Substitutions in a minibinder against MmcQ

The target is MmcQ, a protein from Pseudomonadota bacteria. The sequence used, which may be one domain of it, is: MKREALFAAVFEKYQVEPDYPWDKFKDYAVLRHRYKRKWFGVVLSISGAKLGLESDEIVDIVNVKVMPSAVGSLRMQPGILPGYHMNKEHWITVLLDKVPDEDILGLLDESFSLTR

Its binding site consists mostly of loops, where positively charged lysines mix with the rings of tryptophan, tyrosine, phenylalanine and histidine. The binder has 64 residues and meets this site mainly through its second helix and the short tail after it.

The starting design is: QEFSDLFSNEEIKKIFEIIIEILYSLREEAKKSGKLSKKELNILEDIIDDFEQAYGYFSLQAEQ

A model of the two together, with the target as the first chain:
Amino acid sequence: MKREALFAAVFEKYQVEPDYPWDKFKDYAVLRHRYKRKWFGVVLSISGAKLGLESDEIVDIVNVKVMPSAVGSLRMQPGILPGYHMNKEHWITVLLDKVPDEDILGLLDESFSLTR
Amino acid sequence: QEFSDLFSNEEIKKIFEIIIEILYSLREEAKKSGKLSKKELNILEDIIDDFEQAYGYFSLQAEQ
Repeated sequence: MKREALFAAVFEKYQVEPDYPWDKFKDYAVLRHRYKRKWFGVVLSISGAKLGLESDEIVDIVNVKVMPSAVGSLRMQPGILPGYHMNKEHWITVLLDKVPDEDILGLLDESFSLTR
Repeated sequence: QEFSDLFSNEEIKKIFEIIIEILYSLREEAKKSGKLSKKELNILEDIIDDFEQAYGYFSLQAEQ
């Protein structure tokens, strides 16, 4: 899915809009709870080279929190990588163009539940 | 004086990483010992979440 479609789905489901807390990187986005302000997603558009991919084209990702016990098995799935610039024991990176939309949204839901 | 003026973003990232490892060890010890209530464990989880967010912020800020 496209990052704009992800933002639309997030607004529909959680009634939250993305934040942009990095002045240096104005399109780096955080998805956070309304009240406790905890992060449940980090949405970036970055070169695939930064992720160790064969192409340097820009890809859209979302970092999500998961159960530590699930990190190993999830990272074996196509389009799921170790958490980019996040603590890798609790976070994974999901490629938005390689993982089915239903699976992306399900992982985001799990992250939302874990960070409540 | 700002905290970032005294330390590089990479140094700040490493400090938060070490704190997180300590907090994870404390959580495991608290769970094994049973000495913390459910409410106290929830407070510890909130603290851990805050430090994971700080790590993410400074790690991305240090990106080249």

All structures and binding outcomes here are computational estimates, and none has been measured. Each candidate is made from the running best and compared with it, beginning with the starting design.

Q: Binder Ala30, in the first helix, has no steady contact with the target. Binder Glu52, in the second, forms a salt bridge with target Lys65 and a hydrogen bond to target Trp91. How would A30G/E52M change the interaction?

A: It is predicted to strengthen it, and this candidate becomes the running best. Gly30 stays clear of the target, while Met52 rests against target His90 and binder Glu45 takes over the bridge to target Lys65. A like-charge approach between binder Glu21 and target Glu89 disappears, as do hydrogen bonds from binder Tyr24 to target Asn87 and from binder Glu63 to target Lys24. A flexible, nonpolar side chain may suit the histidine ring, but this candidate cannot separate the two substitutions.

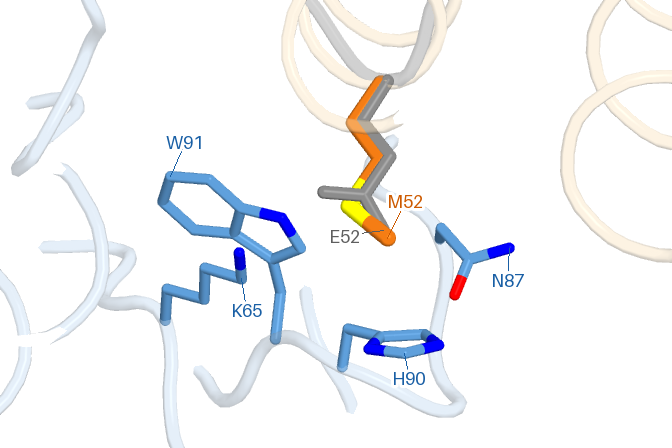
E52M beside target Lys65, Asn87, His90 and Trp91, with the old side chain gray, the new one orange and target residues blue. In every panel, a dashed line is a polar contact in that particular model; the text counts only contacts that most of the models share.

Q: Binder Tyr57, in the second helix, lies against target Trp22 and makes a backbone hydrogen bond to it. True or false: Y57I would cost the binder some of its binding.

A: True, much of the predicted binding is lost. The candidate cannot be placed reliably on the target, so its contacts are unknown. Isoleucine probably cannot match a flat ring against tryptophan, and its branching near the backbone may fit the helix less well.

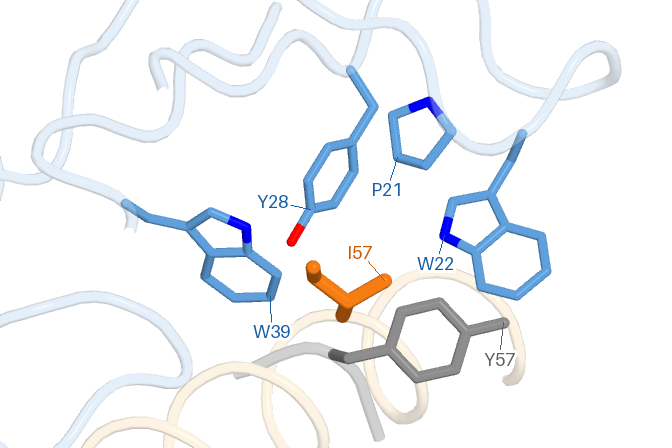
Y57I with target Pro21, Trp22, Tyr28 and Trp39.

Q: Binder Leu60, late in the second helix, nestles among target Trp22, Tyr28, Tyr84 and His85. Binder Glu63, in the tail, touches target Phe25 and His85, hydrogen-bonds to both of those tyrosines and pairs with target Lys50. If we make L60F/E63H, do we lose affinity?

A: Yes, predicted affinity falls steeply, and no trustworthy binding arrangement emerges. Phenylalanine may crowd the aromatic cluster, while histidine lacks the negative charge that complements the lysine. Either substitution, or both, could be responsible.

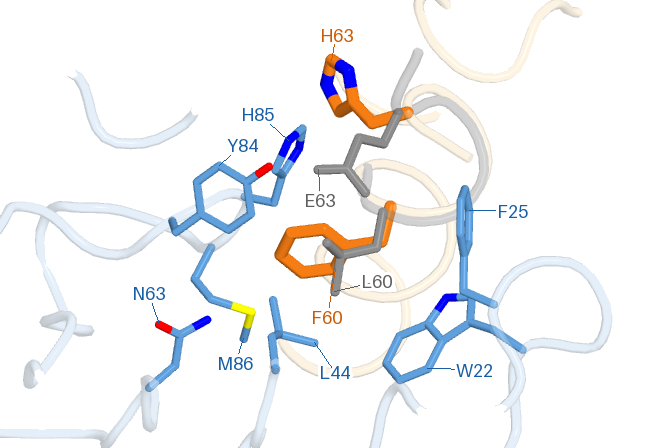
L60F/E63H overlaid on the earlier design's pose, near target Trp22, Phe25, Tyr84 and His85.

Q: Binder Gln61, near the end of the second helix, touches target Trp22 and makes a backbone hydrogen bond to target Lys24. What is the verdict on Q61A: tighter, looser or the same binding?

A: About the same, by prediction, and the running best stays. Ala61 only grazes target Trp22, Lys24 and Phe25. Binder Tyr55 gains contact with target His85, while binder Glu63 stops packing against target Lys50. The glutamine side chain appears to contribute little.

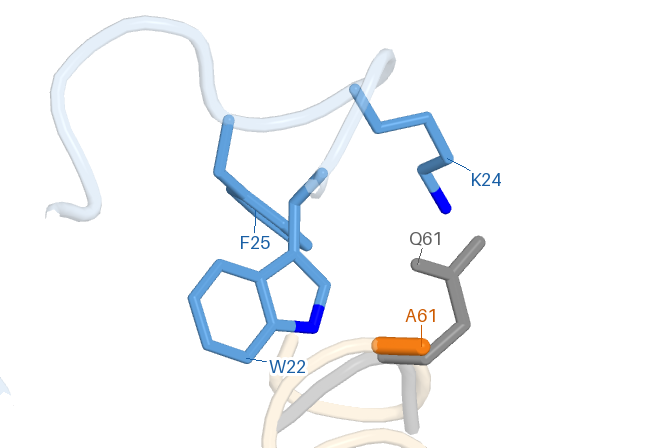
Q61A with target Trp22, Lys24 and Phe25.

Q: Binder Tyr57 and Gln61, a helical turn apart, both lean on target Trp22. Is Y57W/Q61E a neutral change as far as binding goes?

A: No, it is predicted to be highly detrimental. Trp57 reaches target Trp22, Tyr28, Trp39, Val42, Leu44, His85 and Met86 and hydrogen-bonds to that histidine's backbone, while Glu61 still touches target Trp22. But the binder shifts. Despite new polar contacts elsewhere, its Glu45 and Asp46 lose their bridges to target Lys65 and Lys36, respectively, and its Glu45 nears the like-charged target Glu89. The larger ring may gain local contact at the expense of the overall fit, although the added charge at 61 could also matter.

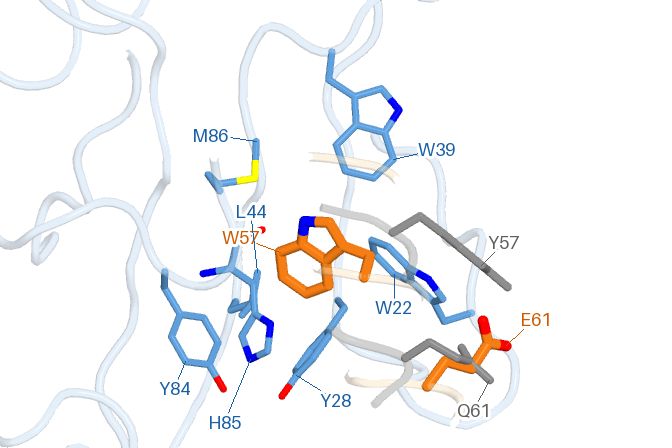
Y57W/Q61E among target Trp22, Tyr28, Trp39, His85 and Met86.

Q: Binder Tyr24, in the first helix, sits against target His90. How would Y24V change the interaction?

A: It would strengthen the modelled interaction, and Y24V joins A30G/E52M in the running best. Val24 only brushes target Glu89 and His90, but binder Arg27 now hydrogen-bonds to that histidine. Binder Met52 gains contact with target Lys65 as binder Glu45 loses its bridge there. Binder Glu63 recovers its backbone bond to target Lys24 and gives up packing against target Tyr28. Removing a bulky ring plausibly lets the neighbors settle closer.

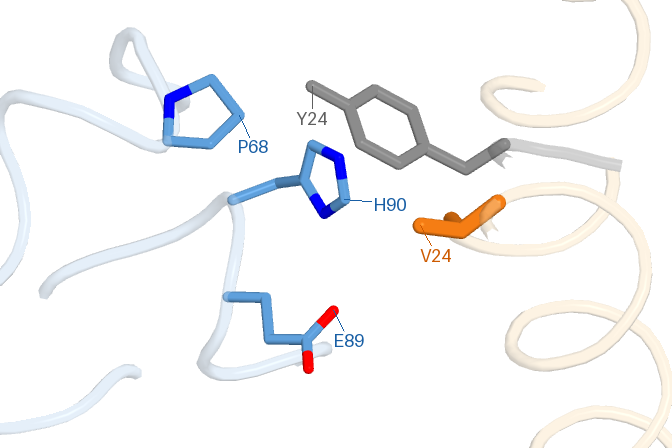
Y24V with target Pro68, Glu89 and His90.

Q: In the binder's second helix, Asn42 has no lasting target contact, while Gln53 lies along target Lys38 and Trp39 and hydrogen-bonds to the latter's backbone. True or false: N42K/Q53D would cost some binding.

A: True, the computed loss is large, and the candidate finds no dependable position. Aspartate offers less length for packing, and an added lysine may be unwelcome near a lysine-rich site. The pair alone does not show how the cost divides.

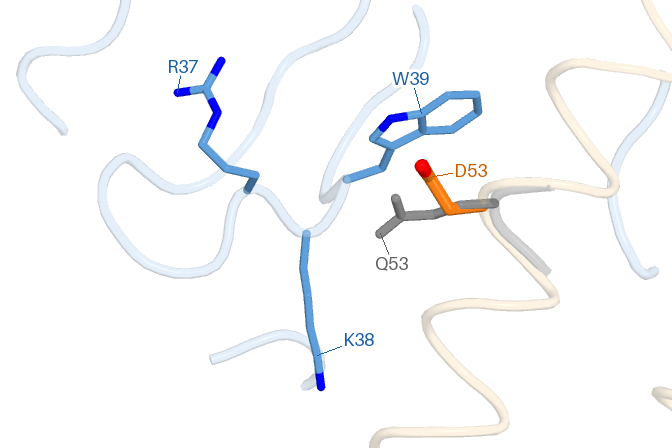
Q53D overlaid on the earlier design's pose, with target Arg37, Lys38 and Trp39.

Q: Binder Met52 now touches target Lys65, Asn87 and His90, and binder Glu63 bonds to target Lys24, Tyr28, Lys50 and Tyr84. If we make M52E/E63D, do we lose affinity?

A: Yes, expected affinity drops sharply. Glu52 bridges to target Lys65 and hydrogen-bonds to target Asn87, His90 and Trp91, while Asp63 keeps the salt bridge and both tyrosine bonds. However, binder Arg27 releases target His90, and the backbone bonds to target Lys24 disappear. The new polar contacts may not repay the cost of pulling a charge out of water, though the shorter side chain at 63 could share the blame.

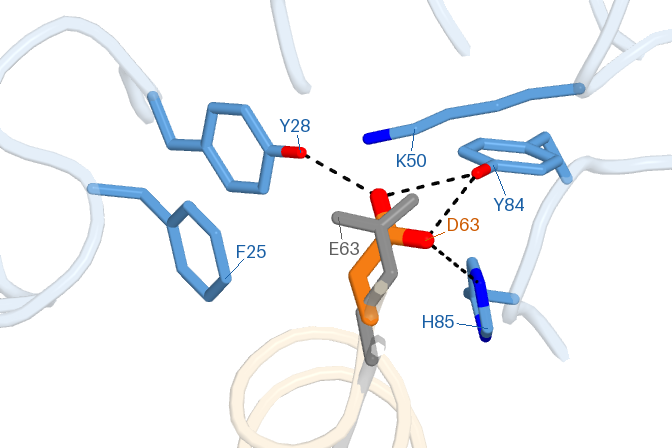
E63D with target Phe25, Tyr28, Lys50, Tyr84 and His85.

Q: Binder Gln53 rests on target Lys38 and Trp39. What is the verdict on Q53D alone: tighter, looser or the same?

A: Looser, by prediction. Asp53 keeps both the packing and the hydrogen bond with target Trp39 but loses contact with target Lys38. Reach seems to matter more here than opposite charge. The loss is smaller than with N42K/Q53D, suggesting that N42K adds harm in that pair.

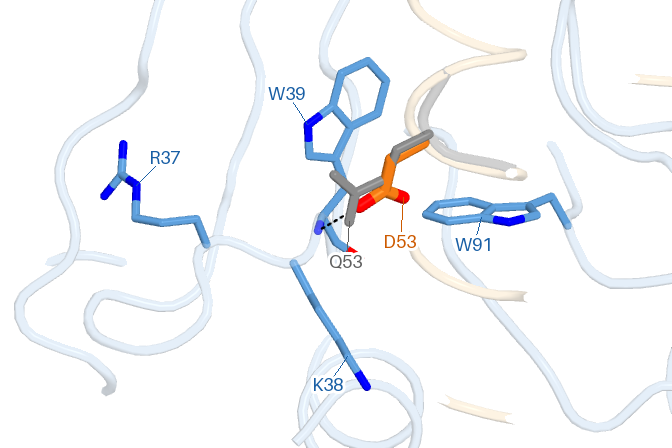
Q53D with target Arg37, Lys38, Trp39 and Trp91.

Q: Binder Met52 fits against target Lys65, Asn87 and His90. Is M52E by itself neutral for binding?

A: No, it is computed to be very detrimental. Glu52 hydrogen-bonds to target Asn87, His90 and Trp91 but forms no salt bridge. Binder Tyr55, Tyr57 and Glu63 lose packing against target Asn87, Pro21 and His85, respectively. This isolates the value of methionine in the running best, and suggests that this spot prefers uncharged packing to a carboxylate, even a hydrogen-bonded one.

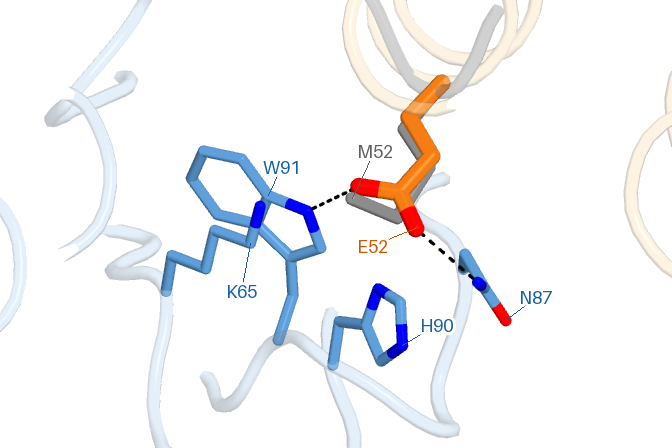
M52E with target Lys65, Asn87, His90 and Trp91.

Q: Binder Leu60 occupies the target's aromatic cluster, and binder Glu63 links target Tyr28, Tyr84 and Lys50. How would L60I/E63D change the interaction?

A: It is predicted to weaken it greatly, leaving no reliable complex to inspect. Both substitutions preserve chemical character, but one moves a branch and the other shortens a side chain. This end of the interface seems sensitive to at least one of those changes in shape.

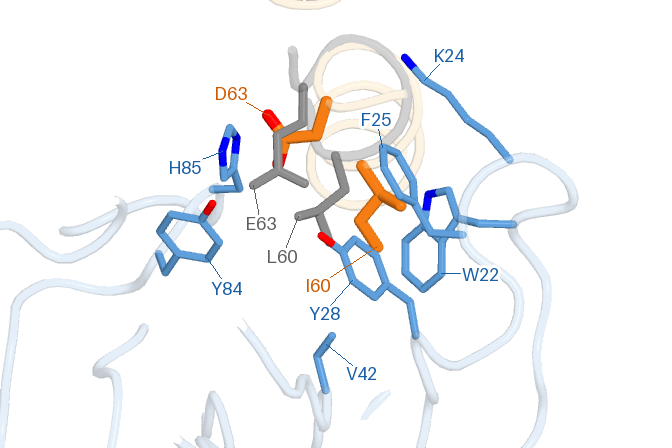
L60I/E63D overlaid on the earlier design's pose, near target Trp22, Phe25, Tyr28, Tyr84 and His85.

Q: Binder Asp49, in the second helix, bridges target Lys38 and Lys65, while binder Leu60 contacts target Trp22, Tyr28, Tyr84 and His85. True or false: D49F/L60V would cost some binding.

A: True, modelled binding suffers heavily, and the binder's placement becomes uncertain. Phenylalanine cannot form the salt bridges, and valine may be too short to fill the cluster. Neither effect is isolated.

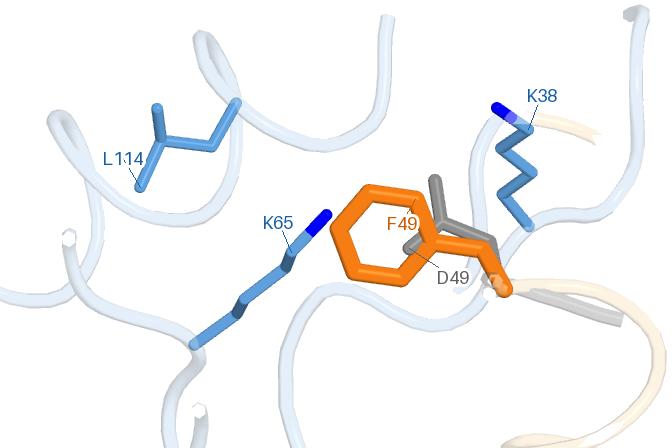
D49F overlaid on the earlier design's pose, with target Lys38, Lys65 and Leu114.

Q: Binder Leu60 meets the rings of target Trp22, Tyr28, Tyr84 and His85. If we make only L60I, do we lose affinity?

A: No, predicted affinity is roughly kept, and the running best retains leucine. Ile60 trades target Tyr84 for Phe25 and keeps the other partners, so the cluster seems to accept either isomer. The loss with L60I/E63D therefore points to E63D, alone or in combination.

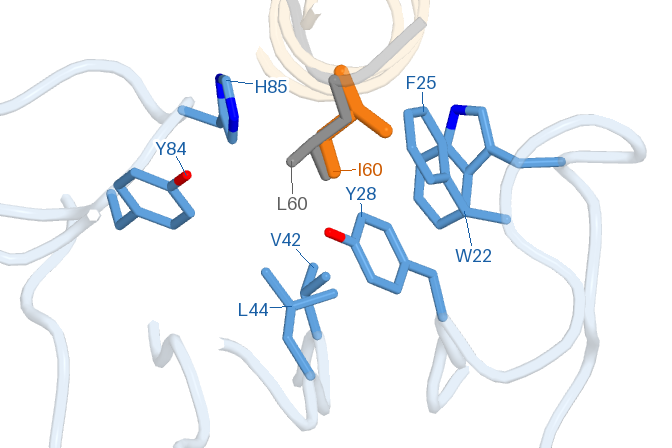
L60I among target Trp22, Phe25, Tyr28, Tyr84 and His85.

Q: Binder Arg27 reaches from the first helix to hydrogen-bond with target His90. What is the verdict on R27Q: tighter, looser or the same?

A: Much looser, by prediction, with no convincing placement on the target. Glutamine can form hydrogen bonds, but it is shorter and uncharged, and may be unable to hold the first helix against the site.

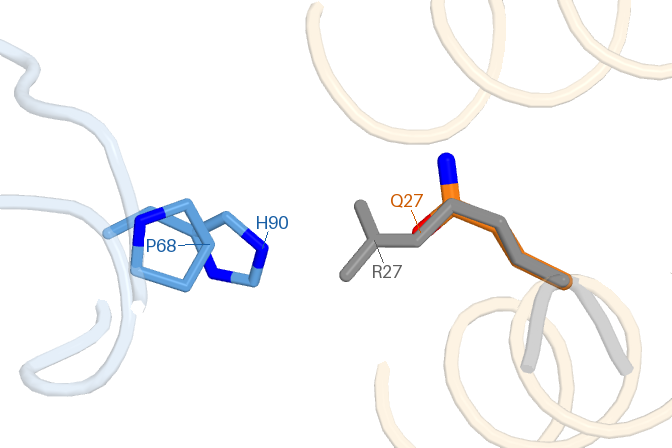
R27Q overlaid on the earlier design's pose, with target Pro68 and His90.

Q: Binder Glu45, in the second helix, now only skims target Lys65. Is E45D neutral for binding?

A: No, it is predicted to be severely detrimental, and no dependable complex results. Such a faint contact does not explain the loss. Aspartate's lower tendency to form helices is one possibility.

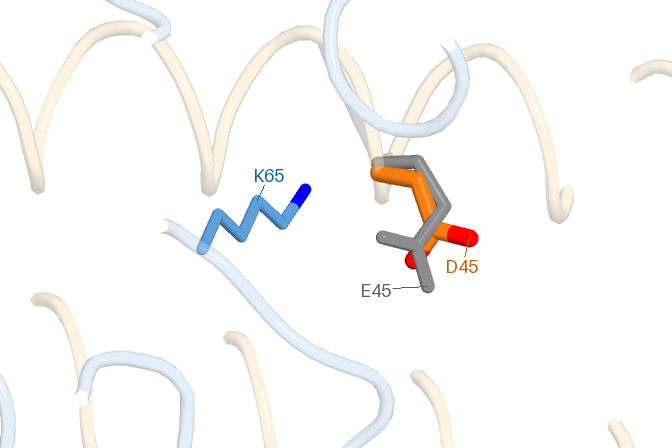
E45D overlaid on the earlier design's pose, with target Lys65.

Q: Binder Tyr55, in the second helix, lies across target Met86 and Asn87. How would Y55I change the interaction?

A: It would greatly weaken the computed interaction. Ile55 makes only glancing contact with target His85. Binder Arg27 loses its bond to target His90, binder Asp49 its bridge to target Lys38, and binder Ser59 its backbone bond to target His85. The broad ring probably helps seat the binder, supporting contacts well beyond its own.

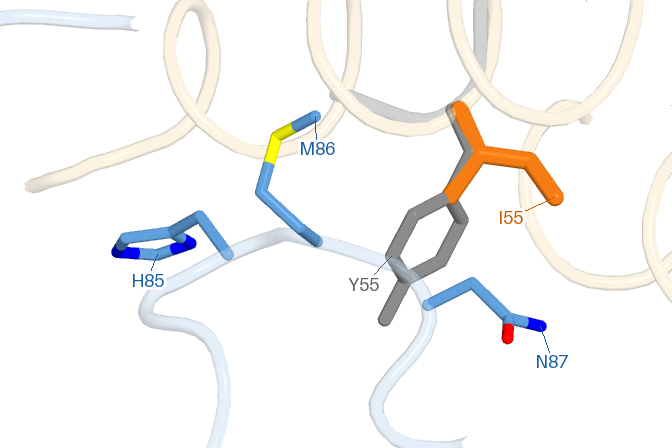
Y55I with target His85, Met86 and Asn87.

Q: Binder Glu45 lies just within reach of target Lys65. True or false: E45G would cost some binding.

A: True, the predicted loss is large. The binder adopts a different pose, with Gly45 faintly touching target Lys50. Glycine and aspartate both favor helices less than glutamate does, so a less stable helix could account for both results at this position.

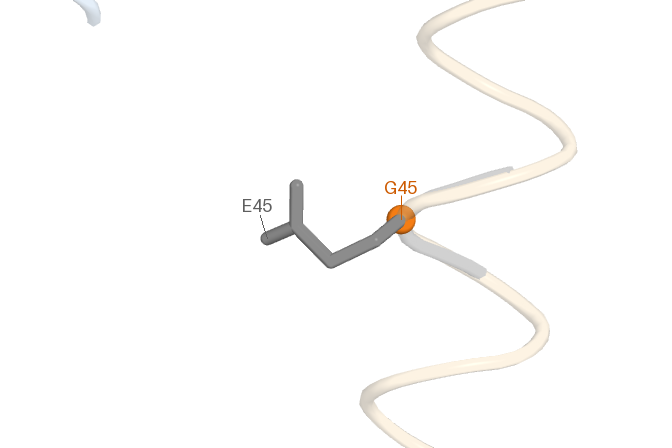
E45G, with the earlier binder overlaid on the candidate's pose and no target residue near enough to draw.

Q: Binder Asp49 pairs with target Lys38 and Lys65, and binder Tyr57 now rests on target Pro21, Trp22 and Trp39. If we make D49Y/Y57G, do we lose affinity?

A: Yes, computed affinity falls a long way, and the new contacts cannot be assigned with confidence. The candidate removes both a bridging charge and a packed ring, and glycine may loosen the helix. Any of these could contribute.

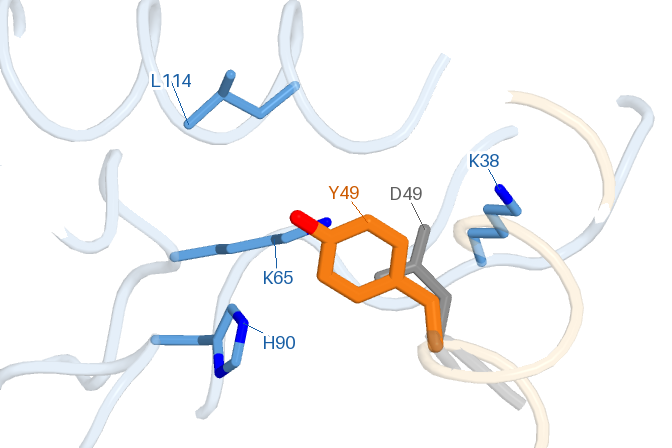
D49Y overlaid on the earlier design's pose, with target Lys38, Lys65, His90 and Leu114.

The best design overall carries Y24V/A30G/E52M. It is predicted to bind better than the starting design, through a confidently modelled interface. Its sequence is: QEFSDLFSNEEIKKIFEIIIEILVSLREEGKKSGKLSKKELNILEDIIDDFMQAYGYFSLQAEQ

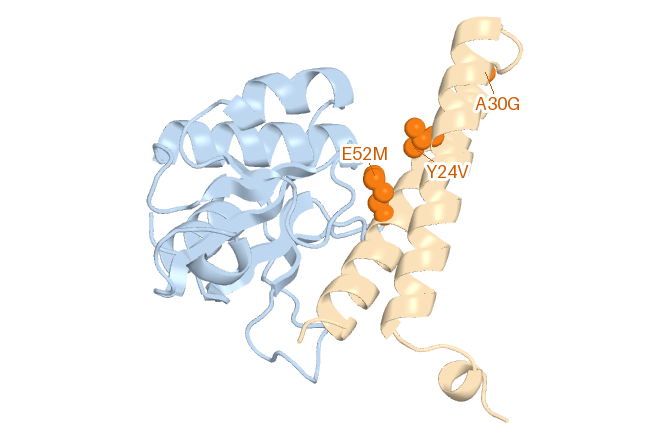
The whole final complex, with the target pale blue, the binder pale orange and side chains that differ from the start as orange spheres.

Against MmcQ, the predictions favor a second helix that brings acids to the target's lysines and uncharged surfaces to its rings. Binder Asp46 and Asp49 serve target Lys36, Lys38 and Lys65, and a full-length glutamate at binder position 63 reaches target Lys50, Tyr28 and Tyr84. Between them, the favored binder has methionine at 52, glutamine at 53, tyrosines at 55 and 57, and leucine or isoleucine at 60, with its Ser59 bonding to target His85. Its position 61 tolerates alanine. On the first helix, the predictions favor a small valine at 24 alongside an arginine at 27 that reaches target His90.

They disfavor acids at binder positions 52 and 53, isoleucine in place of either interface tyrosine, glutamine at 27, and poor helix formers at 45. Rings at 49 or 60, tryptophan or glycine at 57, valine at 60, lysine at 42 and replacements at 63 also warrant caution, although that evidence comes only from paired substitutions.